Engineer: The target is a response regulator receiver domain protein from Bacteroides pyogenes, and the binder is a nanobody.

Target sequence: MKKKILLIDDKPAIGKVVSVYLEDKYDLIYLENPLTAIEWLKQGNRPDLIILDLYMPHMPGKAFLKYLKESEPLASVPVVVLSSEEDATERIRLLEEGIADYILKPFDPLELKTRIKKVIE

Starting nanobody: QVQLQESGGGLVQAGGSLRLSCAASERTSRIKAIGWFRQAPGREREFLAQIVFVVGYKYYAESVKDRTTISRDNAKNTVYLEMNNLNADDTGIYFCAALVIDKETGPVEYRYWGQGTQVTVSS

Predicted starting complex, target first:
Amino acid sequence: MKKKILLIDDKPAIGKVVSVYLEDKYDLIYLENPLTAIEWLKQGNRPDLIILDLYMPHMPGKAFLKYLKESEPLASVPVVVLSSEEDATERIRLLEEGIADYILKPFDPLELKTRIKKVIE
Amino acid sequence: QVQLQESGGGLVQAGGSLRLSCAASERTSRIKAIGWFRQAPGREREFLAQIVFVVGYKYYAESVKDRTTISRDNAKNTVYLEMNNLNADDTGIYFCAALVIDKETGPVEYRYWGQGTQVTVSS
Repeated sequence: MKKKILLIDDKPAIGKVVSVYLEDKYDLIYLENPLTAIEWLKQGNRPDLIILDLYMPHMPGKAFLKYLKESEPLASVPVVVLSSEEDATERIRLLEEGIADYILKPFDPLELKTRIKKVIE
Repeated sequence: QVQLQESGGGLVQAGGSLRLSCAASERTSRIKAIGWFRQAPGREREFLAQIVFVVGYKYYAESVKDRTTISRDNAKNTVYLEMNNLNADDTGIYFCAALVIDKETGPVEYRYWGQGTQVTVSS
């Protein structure tokens, strides 16, 4: 069975690019917002990895990370942040808090796939 | 249908404080956040604050964040807006609104609005 990746990003173009490059090896679930993603997770769905944007309407990616950490079965799911936020302090802080990787936008889709493979194995 | 009722408006002296309440109907499972807005006469509706129920995440509009607090009493299913150091520009009708999801992947939007409560700041 293919490993399952949840992508949370409010830009459908990102959803399309990532899906095209990952769908041959992974079962990719794309959701446009973290509140919908929380509903999907509450239904008992469990991804093997989450790709997470930081800046989204209504609930930022950092608040979603807090939700994961406070939800014991979900706290172990590796998170790869995919964001346009270039601030090195913020990036270092998130890595120290336990995200698996931080990838800047714009990104090379083949590099993204390689870094995802390294985390999800 | 979600029903929202604001309370706590009225006449407030400049420099004073307000505390508004937003009570939601018993059907709250689809409500993910409550937002507070206001509308001064002749102006567009303005966002003030939002509390996202999961993890209690709070947003504030930049213009009011230093004197505004949003909070939730989970037991009473009520969200409060407190604002300090009021001035005449704070006069207007204050609304709460519910951010909802109808389906797992459906749109997330402020769909249900209260009727509003008037706040008038006198000098």

Where is the site?

Analyst: It spans the target's helical residues Leu35, Thr36, Ile38, Glu39, Ala63, Lys66, Tyr67 and Glu70, plus Asn33, His58, Met59 and Pro60 in loops. Numbering is sequential along each chain, with no antibody scheme. All structures and binding effects here are predicted, not measured.

Engineer: Each trial mutates the best nanobody so far, the reference, and is compared with it. How does p.Thr105Ser fare?

Analyst: It ranks about level, so the reference stays. Thr105 in CDR3 rests against the target's Leu31 and Thr36, whereas serine, a methyl group smaller, only grazes Thr36. That packing apparently contributes little.

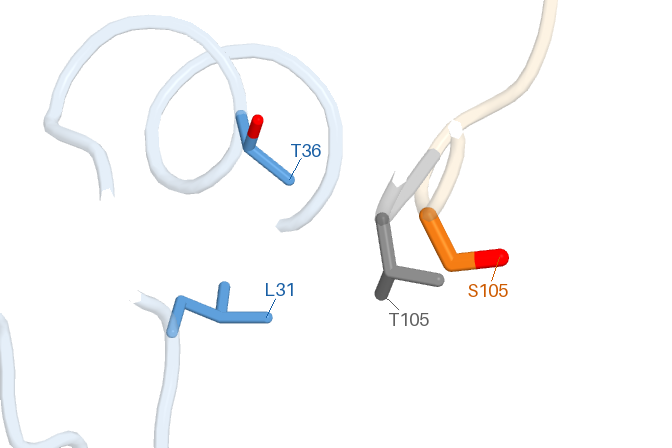
The p.Thr105Ser mutation beside target Leu31 and Thr36, with the old side chain gray, the new one orange and target residues blue. Only one of the repeated predictions is pictured each time, with dashes for its possible hydrogen bonds; only those that persist from model to model count as bonds in the text.

Engineer: What about p.Tyr110Ser, also in CDR3?

Analyst: That ranks far lower and is dropped. Tyr110 lies against the target's His58, and with serine there the complex cannot be modelled reliably. A broad aromatic ring suits a histidine neighbor, and serine is probably too short to replace it.

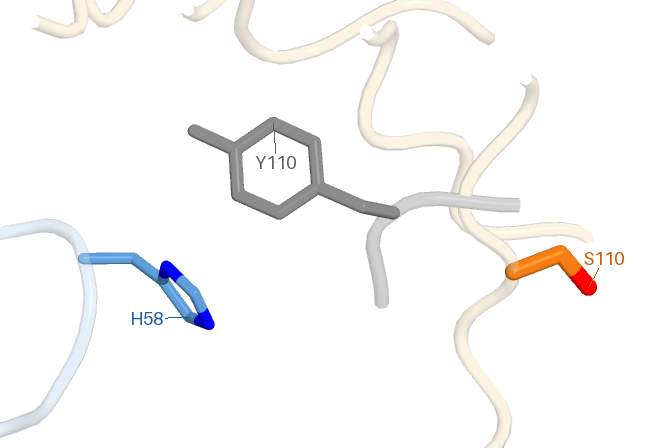
The p.Tyr110Ser variant overlaid on the reference pose, with target His58.

Engineer: And p.Ile101Glu?

Analyst: The variant ranks far lower, leaving the reference in place. Ile101 in CDR3 makes a hydrophobic contact with the target's Leu35, while the glutamate version has no dependable placement. A negative charge is likely unwelcome beside that leucine, especially with the target's Glu39 nearby.

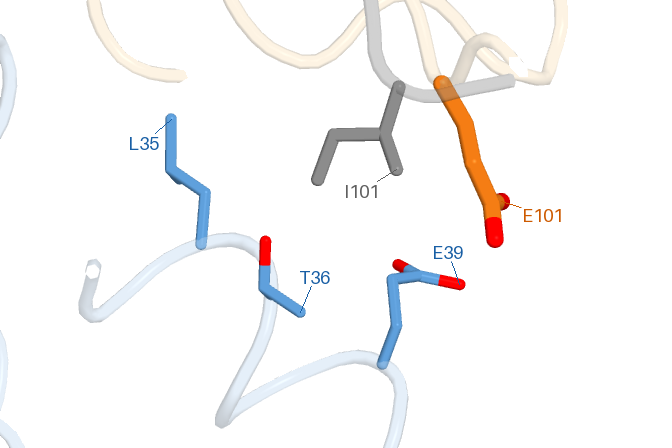
The p.Ile101Glu variant overlaid on the reference pose, with target Leu35, Thr36 and Glu39.

Engineer: What happens with p.Arg30Ser + p.Ala33Gly in CDR1?

Analyst: The pair ranks higher and becomes the reference. Neither position touches the target consistently, before or after, but the nanobody's Val108 gains contact with target His58. A subtle change in how the loops settle could be responsible, though neither mutation can be credited individually.

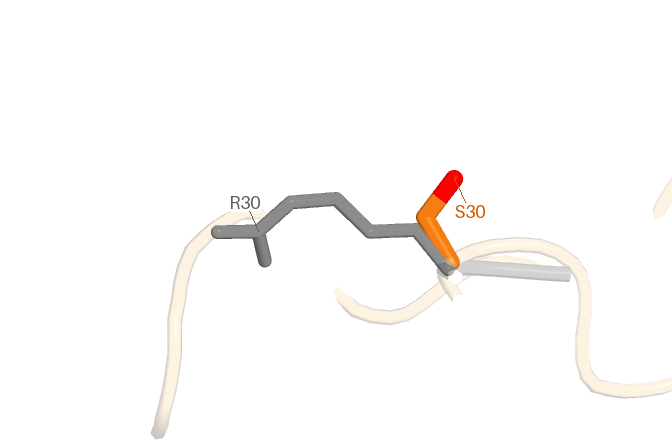
The p.Arg30Ser mutation, with no target residue near enough to show.

Engineer: How does p.Val108Thr compare?

Analyst: It ranks far lower, so valine stays. Val108 in CDR3 nestles among the target's Asn33, Leu35 and His58, and threonine leaves the binding arrangement uncertain. The side chains are nearly the same shape, with a hydroxyl replacing a methyl, which suggests that this spot needs nonpolar surface.

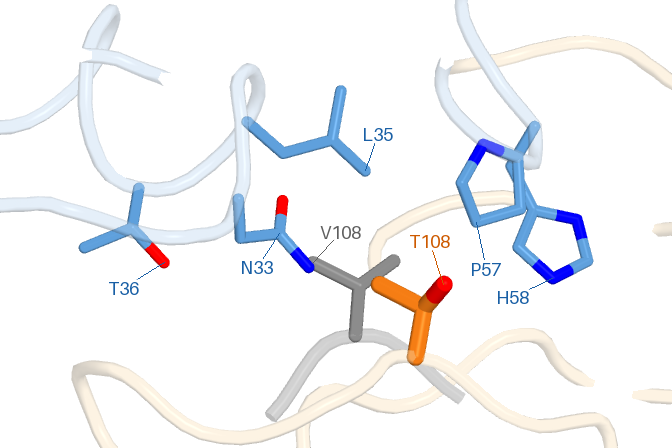
The p.Val108Thr mutation with target Asn33, Leu35, Thr36, Pro57 and His58.

Engineer: In CDR2, what does p.Tyr57Ile do?

Analyst: It ranks far below the reference and is set aside. The nanobody's Tyr57 covers target Pro60 and Ala63, but no trustworthy complex emerges with isoleucine. Aromatic rings stack well against proline, and a shorter, branched side chain presumably cannot supply that flat face.

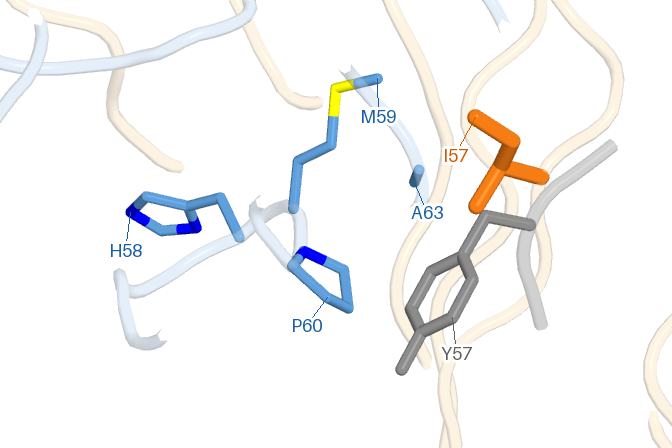
The p.Tyr57Ile mutation with target His58, Met59, Pro60 and Ala63.

Engineer: And p.Val55Leu + p.Leu99Ile?

Analyst: Together they rank far lower and are not kept. Position 55 in CDR2 still meets target Lys66 and Tyr67, and position 99 in CDR3 still meets His58. Elsewhere, the nanobody's Val108 gains a backbone hydrogen bond to His58, but its Lys32 and Val108 lose target Leu35, and its Thr105 loses Thr36. The altered shapes may pull the nanobody away from that helix, though either mutation could be the cause.

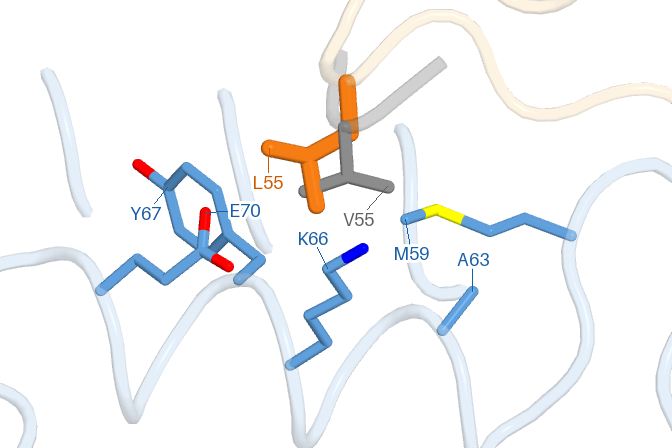
The p.Val55Leu mutation with target Met59, Ala63, Lys66, Tyr67 and Glu70.

Engineer: Where does p.Val52Ile land?

Analyst: Its rank is essentially unchanged, and the reference keeps valine. Val52 in CDR2 only brushes the target's Leu35, His58 and Met59, while the larger isoleucine makes firmer contact with Leu35. There seems to be room for the extra carbon, but no predicted benefit.

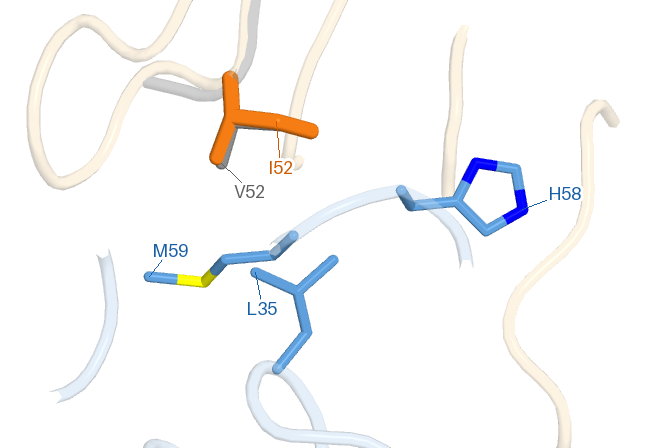
The p.Val52Ile mutation with target Leu35, His58 and Met59.

Engineer: What about p.Pro107Ile?

Analyst: This one ranks higher and is carried forward. Neither proline nor isoleucine at this CDR3 position holds a lasting contact with the target, and the nanobody's Thr105 actually loses its packing against target Thr36. The contacts do not explain the gain. Removing proline's backbone constraint may let the loop sit more comfortably.

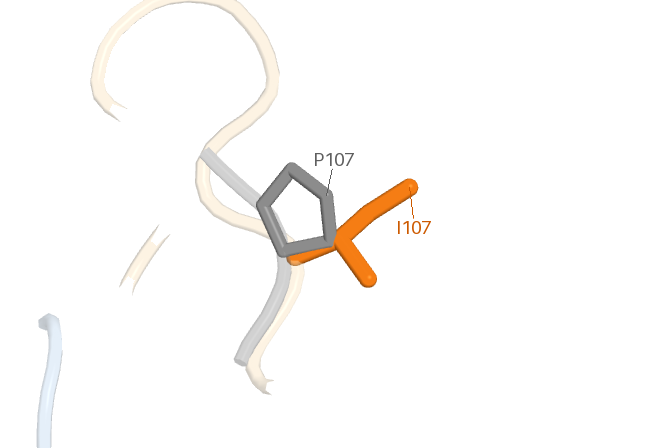
The p.Pro107Ile mutation, with no target residue within drawing range.

Engineer: How does p.Leu99Val do?

Analyst: It ranks lower, so leucine remains. Leu99 presses against the target's His58, whereas valine only skims His58 and Leu35. Valine is just as nonpolar in character but shorter, so the likely problem is reach.

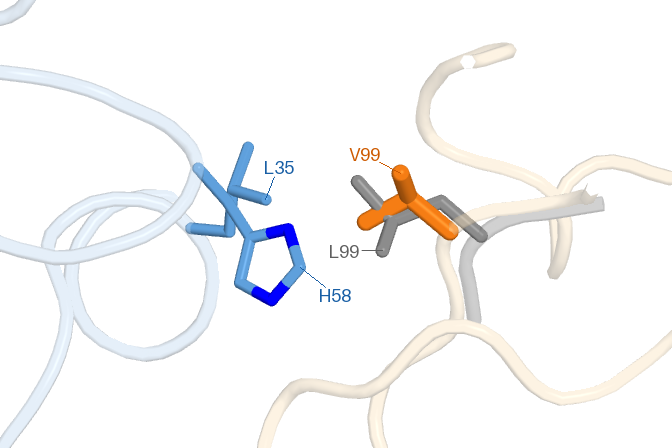
The p.Leu99Val mutation with target Leu35 and His58.

Engineer: And p.Ile101Val?

Analyst: It ranks higher, giving a new reference. Ile101 contacts the target's Leu35, while valine contacts Leu35, Thr36 and Glu39. The nanobody's Val55 also picks up contact with target Lys66. The smaller side chain may let CDR3 sit closer to the helix while staying hydrophobic, which glutamate here does not.

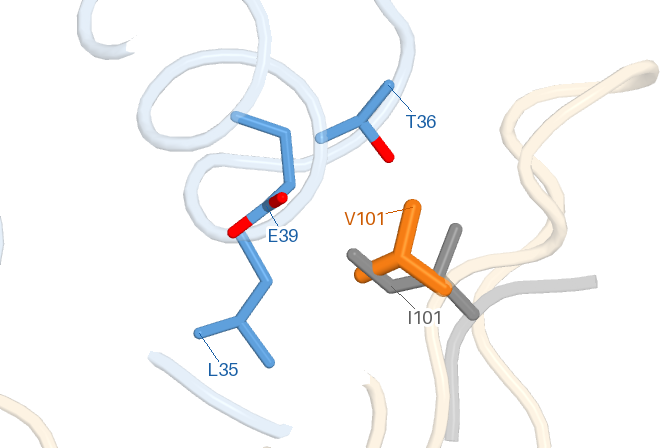
The p.Ile101Val mutation with target Leu35, Thr36 and Glu39.

Engineer: What comes of p.Val52Leu + p.Leu99Val?

Analyst: The combination ranks far lower and is discarded. In the reference, Val52 lightly touches target Leu35, His58 and Met59, and Leu99 sits against Leu35 and His58. The variant has no convincing docked arrangement. Valine at 99 already ranks lower alone on an earlier reference, so it probably contributes, but the share due to leucine at 52 is unknown.

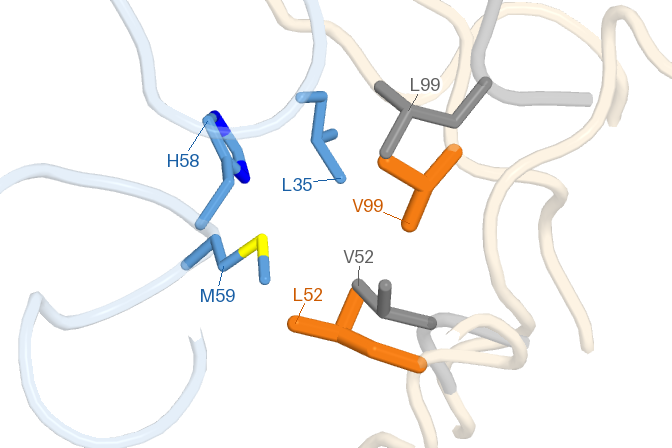
The p.Val52Leu + p.Leu99Val mutations with target Leu35, His58 and Met59.

Engineer: How about p.Val108His?

Analyst: Histidine ranks far lower, and the reference holds. Valine's fit among target Asn33, Leu35 and His58 gives way to a complex too uncertain to interpret. Histidine is bulkier and, like threonine, more polar, so both results point to a preference for a compact hydrophobic residue.

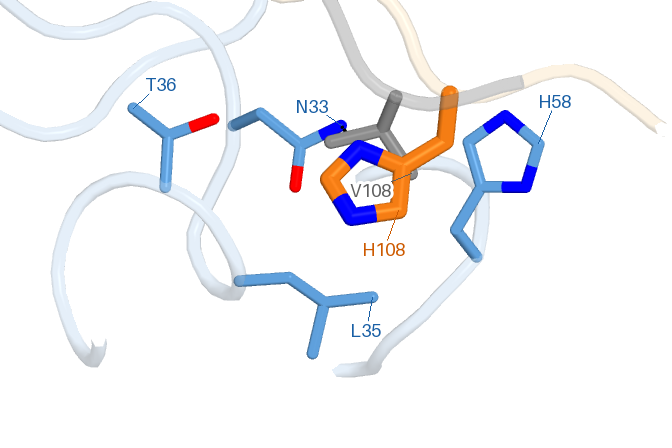
The p.Val108His mutation with target Asn33, Leu35, Thr36 and His58.

Engineer: What does p.Gln50Lys change?

Analyst: It ranks lower, so glutamine is retained. Gln50 in CDR2 lies against the target's His58 and hydrogen bonds to both its backbone and its side chain. Lysine keeps the packing and the backbone bond but loses the side-chain bond, and the nanobody's Tyr110 also loses contact with His58. Glutamine's amide can both donate and accept hydrogen bonds, whereas charged lysine only donates, which may explain the difference.

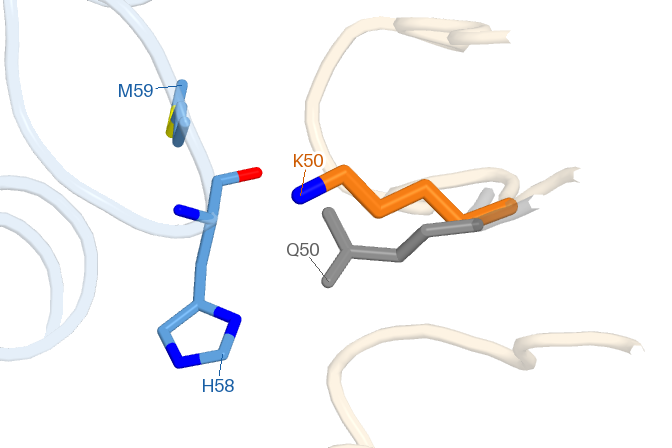
The p.Gln50Lys mutation with target His58 and Met59.

Engineer: And p.Val101Ile + p.Tyr110Leu?

Analyst: That pair ranks far lower and is not adopted. Isoleucine at 101 keeps target Leu35 but gives up Thr36 and Glu39, and leucine at 110 loses the tyrosine's contact with His58. The nanobody's Gln50 no longer packs against His58, nor its Val55 against Lys66, although its Gly106 gains a backbone hydrogen bond to target Asn33. Both mutations plausibly cost something, since one undoes an earlier gain and the other removes the ring, as serine at 110 does.

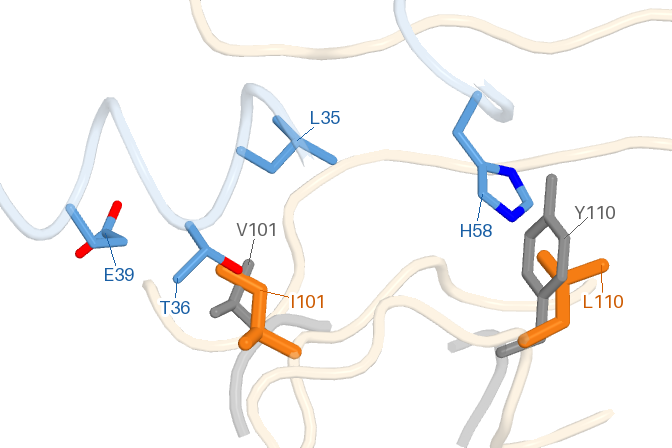
The p.Val101Ile + p.Tyr110Leu mutations with target Leu35, Thr36, Glu39 and His58.

Engineer: What is the result for p.Leu99Phe + p.Gly106Pro?

Analyst: It ranks far lower, and the reference is unchanged. Leu99 contacts target Leu35 and His58, and the backbone of Gly106 in CDR3 hydrogen bonds to target Thr36. With both replaced, the nanobody has no reliable placement. Phenylalanine may crowd its neighbors, and proline restricts the backbone and lacks an amide hydrogen, but their effects cannot be separated here.

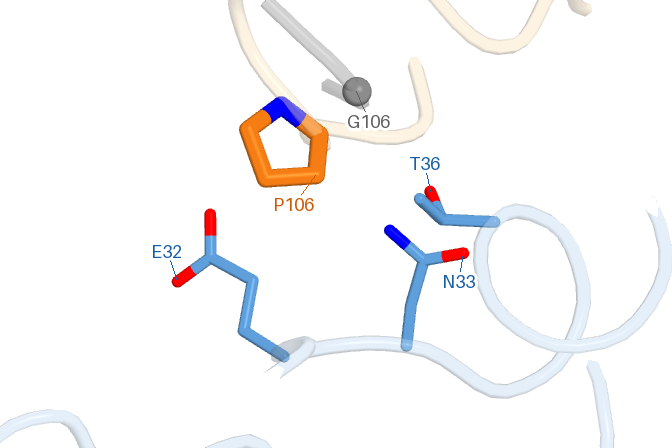
The p.Gly106Pro mutation with target Glu32, Asn33 and Thr36.

Engineer: Which design is best overall?

Analyst: The one carrying p.Arg30Ser + p.Ala33Gly + p.Ile101Val + p.Pro107Ile. It ranks far higher than the start, and its interface is predicted with confidence.

Final nanobody: QVQLQESGGGLVQAGGSLRLSCAASERTSSIKGIGWFRQAPGREREFLAQIVFVVGYKYYAESVKDRTTISRDNAKNTVYLEMNNLNADDTGIYFCAALVVDKETGIVEYRYWGQGTQVTVSS

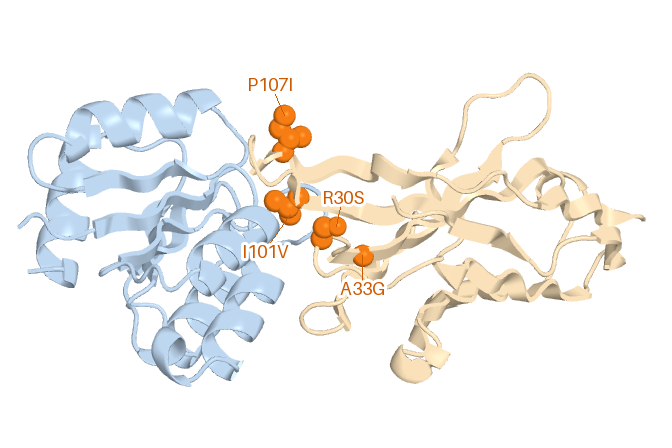
The whole final complex, with the target pale blue, the nanobody pale orange and side chains that differ from the start as orange spheres.

Engineer: So what does this target want from a binder?

Analyst: The predictions favor a close, largely hydrophobic fit around the target's Leu35 and His58. On the nanobody, that means a small nonpolar valine at 101, another at 108, the reach of leucine at 99 and an aromatic ring at 110. Gln50 adds an amide that hydrogen bonds to His58, and Tyr57 offers a flat face to target Pro60 and Ala63.

The modelled interface also has nanobody Val54 against target Ile38, Met59 and Tyr67, Val55 against Lys66 and Tyr67, Lys32 in a salt bridge with Glu39, and the Gly106 backbone bonded to Thr36. No trial isolates their contributions. Nanobody positions 52 and 105 each tolerate a conservative swap, and changes in the loops away from direct contact can improve the rank.

The predictions argue against charge at nanobody positions 50 and 101, polar side chains at 108, a shorter side chain at 99, and giving up the aromatic ring at 57 or 110.